# Reading a minibinder interface on FliK

The surface this binder covers is a patch of β-strands and adjoining loops on FliK, the bacterial flagellar hook-length control protein; the sequence shown may be just one domain. The 91-residue minibinder lays a strand along the target's strands and rests two helices nearby. All structures and outcomes here are computed predictions, and none comes from an assay.

Target sequence: MALRLSTGLRNMLLGTSSFKTIMQNGVIRIFPGVQPASADDGEGASPLLEITVSSGAFTPGTPTNGLNFAAPSAGACAKASGEVWSGAATTSGTAGWFRFYANDRTAGADTSHARFDGSVSTSGAQLNMSSTAITAGATTTIDSFVVTMPAS

Starting binder: GKKGKGKDGEMDAEMDAHQHIPENEEELKRVLERQFEATMRLFEELERELIKEDPSEETIREFRRQMRESIRAQRRQMREIIRNFREARNQ

Each trial makes substitutions in the incumbent, the best design so far, and is compared with it. Substitutions always refer to the binder.

## Trial 1

Q: Binder E10, in a loop, lies against target A2. Binder A17, in the strand, pairs its backbone with target N128 and touches I142. What does E10R/A17L do?

A: Computed binding goes down, and the variant has no reliable pose. Leucine may be too large for the space beside target I142, but the charge reversal at position 10 could also be responsible.

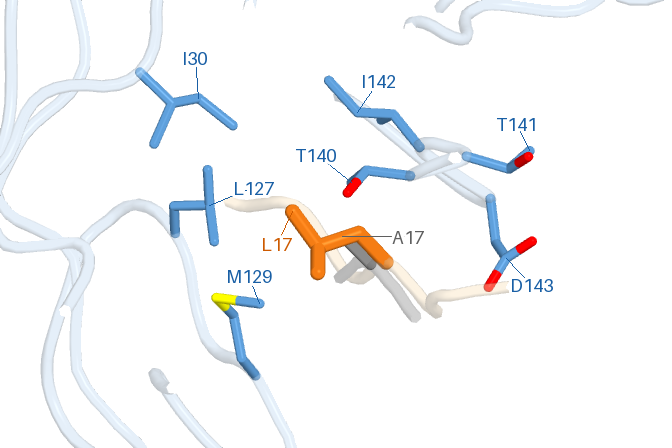
A17L beside target L127, M129 and I142, with the old side chain in gray, the new one in orange and target residues in blue. The close-ups each come from a single predicted structure, whose polar contacts are dashed; some don't hold up in repeat predictions, and the text doesn't count them.

## Trial 2

Q: In the first helix, binder R34 hydrogen-bonds to the backbone of target S54 and rests on S55. How does R34Y fare?

A: Predicted affinity holds about level, so the incumbent stays. Tyrosine gives up the hydrogen bond, keeps target S55 and reaches A88. The added packing may offset the lost polar contact.

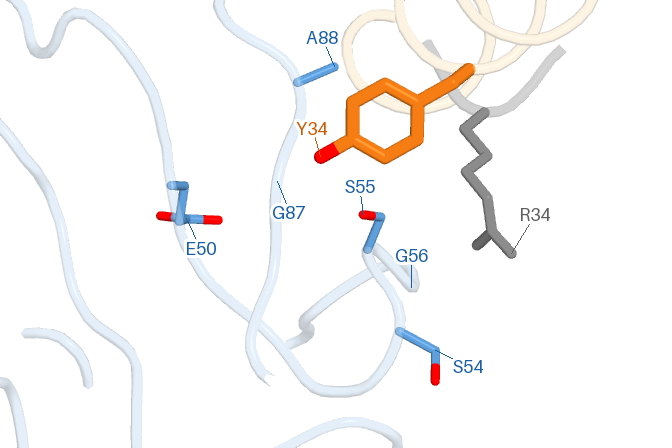
R34Y near target S54, S55 and A88.

## Trial 3

Q: Binder M15 nestles among target F98, Q126, L127 and F145, while its backbone pairs with Q126 and N128. Binder D16 pairs with target D143 and S144. What follows from M15Y/D16Y?

A: The modelled interface deteriorates sharply, leaving no dependable pose. Adjacent aromatic rings may crowd a strand that needs to lie close to its partners, though neither tyrosine is tested alone.

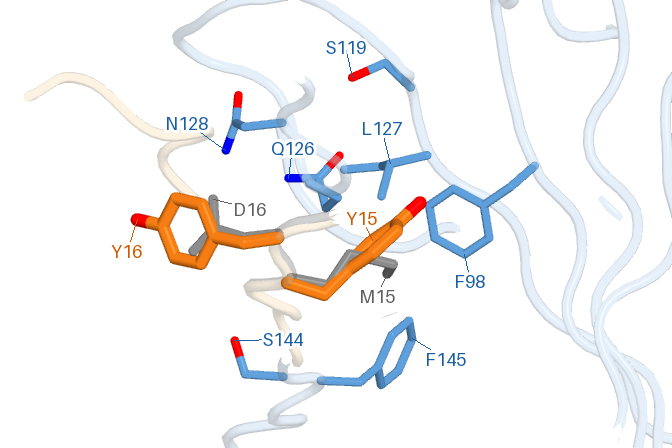
M15Y/D16Y with target F98, Q126, L127, N128, S144 and F145.

## Trial 4

Q: Binder A13, in the strand, contacts target L3, F145 and V147. Binder E80, in the second helix, hydrogen-bonds to target S92 and touches A136. What about A13W/E80L?

A: The variant is a far poorer predicted binder, and its placement is uncertain. Tryptophan plausibly overfills a hydrophobic space that accommodates alanine. Leucine also cannot make glutamate's side-chain hydrogen bond, so the cause remains open.

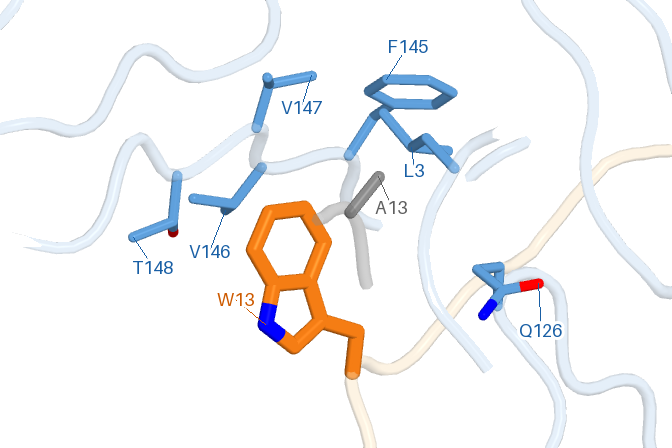
A13W, with the variant laid onto the earlier design's pose, near target L3, F145 and V147.

## Trial 5

Q: Binder D12 pairs with target T148 through its backbone, as D16 does with D143 and S144. What happens when D12R/D16N replaces both acidic side chains?

A: Computed binding is essentially unchanged, and the incumbent is kept. The backbone pairing survives at both positions, and asparagine adds a side-chain hydrogen bond to target S144. Elsewhere, binder G9 loses its backbone bond to target S152. Neither negative charge seems essential, probably because these positions work mainly through the backbone.

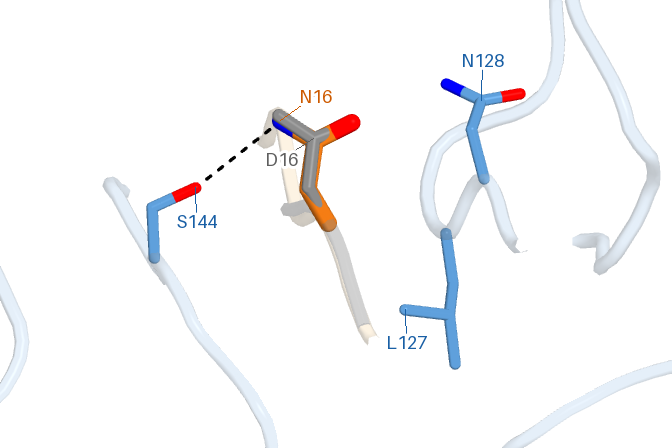
D16N beside target L127, N128 and S144.

## Trial 6

Q: At the end of the strand, binder H20 pairs its backbone with target T139. Does H20R make a difference?

A: The variant performs much like the incumbent in silico and is not adopted. Arginine keeps the same backbone bond. Neither side chain makes a steady target contact, which likely explains the tolerance.

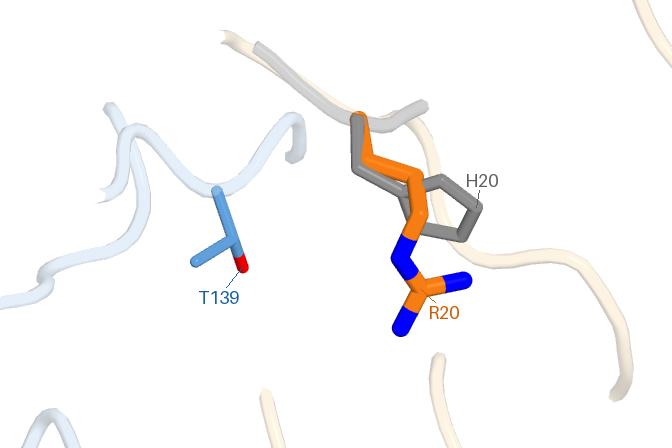
H20R next to target T139.

## Trial 7

Q: Binder D12 offers only its backbone to target T148, whereas M15 reaches F98, Q126, L127 and F145. How does shortening both, with D12G/M15V, turn out?

A: Predicted affinity rises, and this variant becomes the incumbent. Glycine retains the bond to target T148. Valine keeps the backbone pairing and most of methionine's neighbours, exchanging target F98 for I142. Being β-branched and hydrophobic, valine suits a strand facing a nonpolar patch. That is a plausible reason, but the gain belongs to the pair, and both substitutions are carried forward.

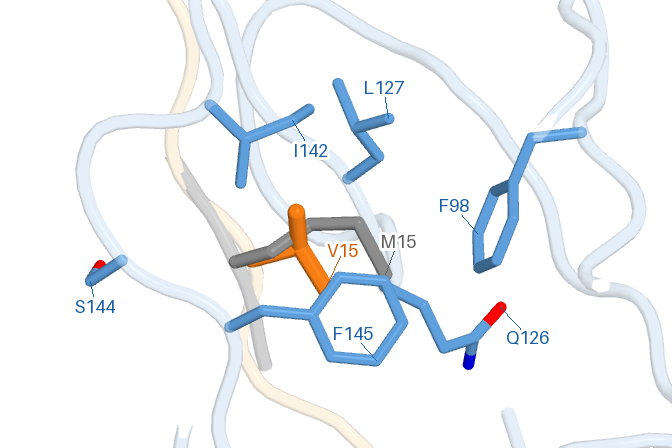
M15V among target F98, Q126, L127, I142 and F145.

## Trial 8

Q: Binder V15 now sits against target Q126, L127, I142 and F145, and R41, in the first helix, touches A57. What does V15E/R41L bring?

A: Computed binding goes down steeply. Glutamate preserves the strand pairing and hydrogen-bonds to the backbone of target L127, but loses I142. Leucine only grazes target A57 and T59. Placing a charge among hydrophobic groups probably costs more than the new bond repays, although R41L may contribute.

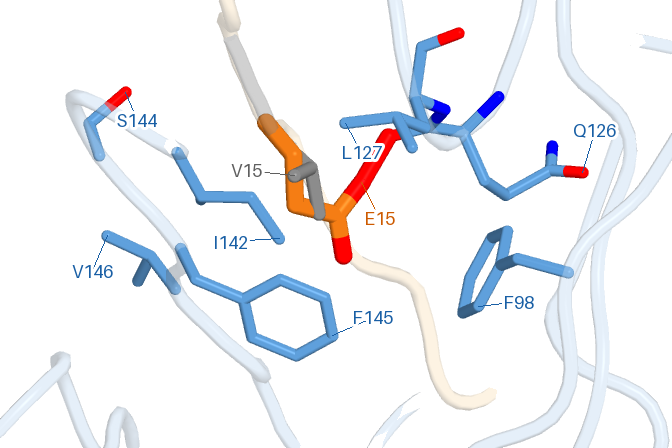
V15E with target Q126, L127, I142, S144 and F145.

## Trial 9

Q: Binder H18 pairs with target T141, lies against T141 and D143, and hydrogen-bonds to D143. What is the effect of H18R?

A: The modelled interface is about as good as before, and histidine stays. Arginine keeps the pairing and packing and forms a salt bridge with target D143. That bridge may simply replace the hydrogen bond, since charged groups must shed water to meet.

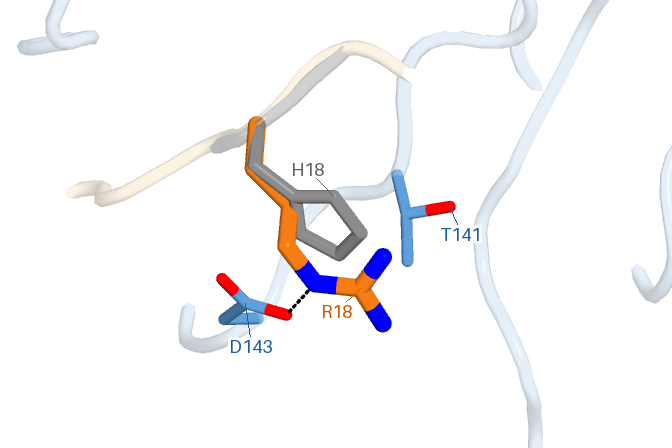
H18R beside target T141 and D143.

## Trial 10

Q: Binder I21, in the loop just after the strand, rests on target A138. What comes of I21V, which removes a single carbon?

A: The variant outperforms the incumbent by a wide margin in silico and takes its place. Valine touches both target T135 and A138. Farther away, binder Q35 gains a hydrogen bond to target T139 and binder F43 meets T64 and N65, while binder Q77 leaves T90. The smaller side chain may let the helices settle differently, spreading the benefit well beyond the loop.

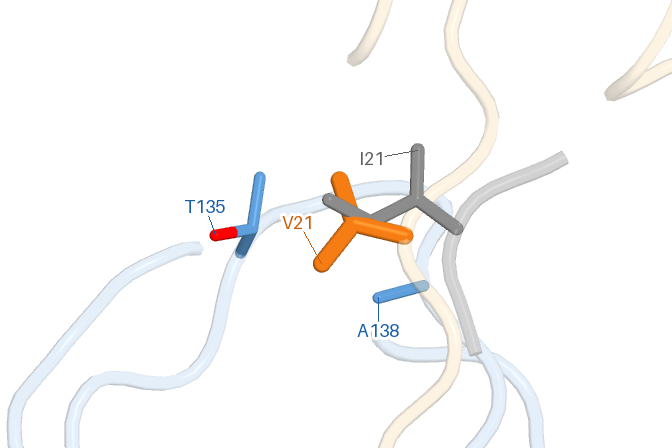
I21V with target T135 and A138.

## Trial 11

Q: Binder F43, in the first helix, now lies on target T64 and N65. What happens with F43A?

A: Predicted affinity falls sharply. Alanine makes no lasting target contact, the pose shifts, and binder V21 and P22 lose contacts around target T135, G137 and A138. The ring appears to hold the helices in position, by touching the target, supporting the binder's fold, or both.

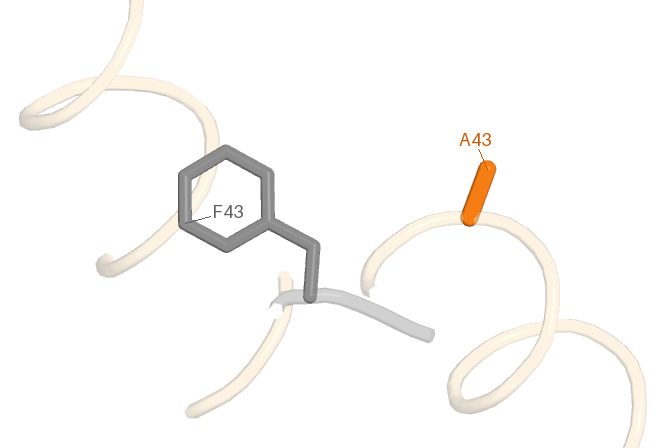
F43A, with the old binder laid onto the new pose and no target residue near enough to be drawn.

## Trial 12

Q: Binder G4, in the N-terminal loop, only brushes target M1, G124, A125 and Q126. How does G4V compare?

A: It is a poorer predicted binder. Valine settles against target G124 and A125, but binder M11 loses V147. Glycine's flexibility may help this segment fit, so a new local contact can come at a cost farther along the chain.

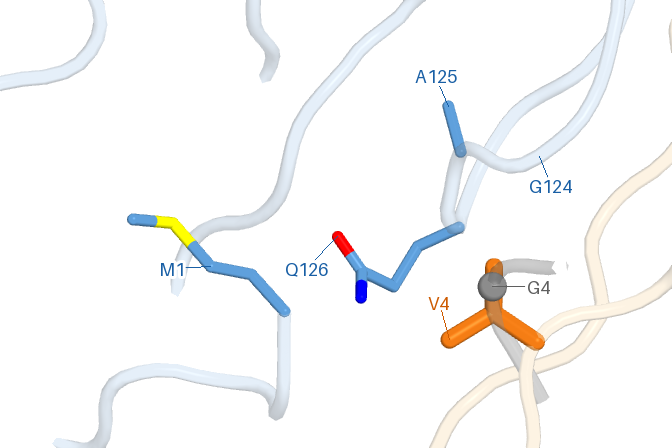
G4V near target M1, G124, A125 and Q126.

## Trial 13

Q: Binder H18 engages target T141 and D143, and S70, in the second helix, hydrogen-bonds to N65. Where does H18K/S70M lead?

A: The variant underperforms heavily in silico. Lysine forms a salt bridge with target D143 but no longer rests on T141. Methionine has no stable target contact, the pose shifts, and binder V21 leaves target T135 and A138. Since arginine is tolerated at position 18, suspicion falls on the loss of the small polar serine, but S70M is not tested alone.

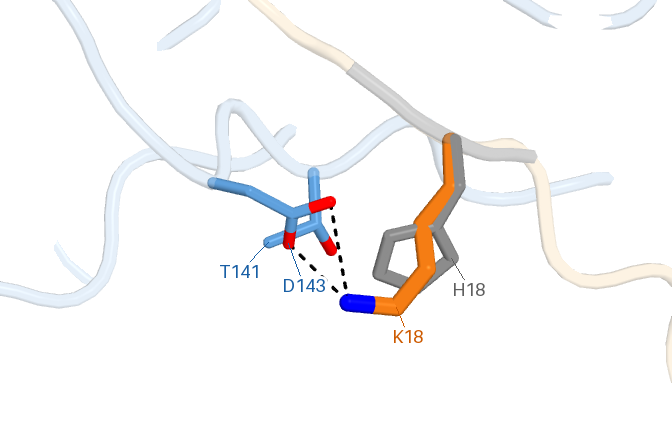
H18K beside target T141 and D143.

## Trial 14

Q: Binder Q74, also in the second helix, sits against target G56. What does Q74Y do?

A: The modelled interface deteriorates markedly. Tyrosine merely skims target S55 and A57. Binder Q35 loses its bond to target T139, while binder F43 and M67 lose N65 and T64, respectively. The rigid ring may fit poorly against this target loop and disturb the seating of both helices.

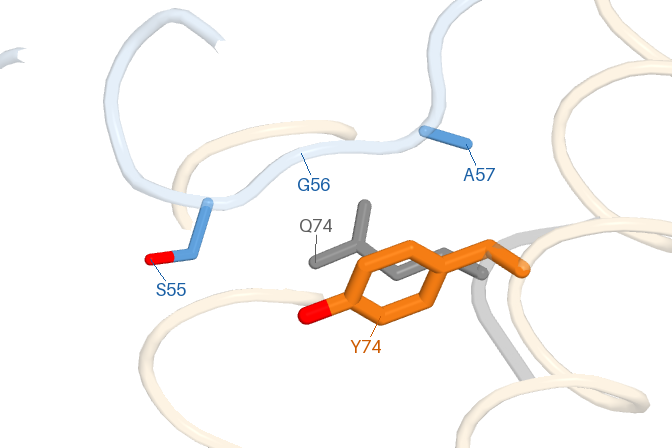
Q74Y near target S55, G56 and A57.

## Trial 15

Q: Binder D16 pairs with target D143 and S144, and in the incumbent its side chain also hydrogen-bonds to S144. Binder L42, in the first helix, lightly touches target V53 and N65. What results from D16H/L42S?

A: Computed binding goes down. Histidine keeps the pairing but loses the side-chain bond, and serine only brushes target N65. Binder F43 and M67 again lose target N65 and T64, though other helix contacts appear. The missing bond or weaker support within the helices could be responsible.

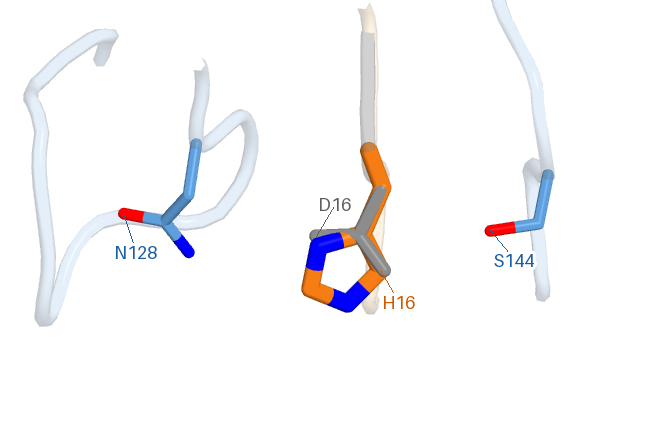
D16H with target N128 and S144.

## The resulting design

The best design overall comes from trial 10 and carries D12G/M15V/I21V. It is a far better predicted binder than the start, with a confidently modelled interface.

Final binder: GKKGKGKDGEMGAEVDAHQHVPENEEELKRVLERQFEATMRLFEELERELIKEDPSEETIREFRRQMRESIRAQRRQMREIIRNFREARNQ

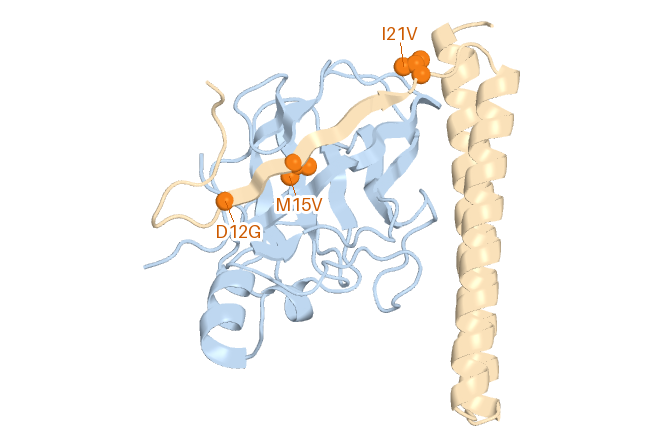
The whole final complex, with the target in pale blue, the binder in pale orange and the side chains that differ from the start as orange spheres.

## What this target wants

The predictions favor a binder strand, positions 12 to 20, that pairs its backbone with target T139 to T148 on one side and Q126 and N128 on the other. Its hydrophobic contacts come from alanine at 13 and 17 and valine at 15, with M11 just upstream reaching target L5, F19, V147 and M149. Binder positions 12, 18 and 20 accept arginine with little predicted effect, and 16 accommodates aspartate or asparagine beside target S144.

Beyond the strand, the predictions favor glycine at binder position 4, valine at 21 against target T135 and A138, and phenylalanine at 43 against T64 and N65. They also support keeping small, polar S70 by target N65 and flexible Q74 by G56.

The clearest things to avoid are removing the ring at 43, adding one at 74 and branching the side chain at 4. Bulk at 13, 15, 16 or 17 and charge at 15 also look unfavorable, though that evidence comes only from paired substitutions.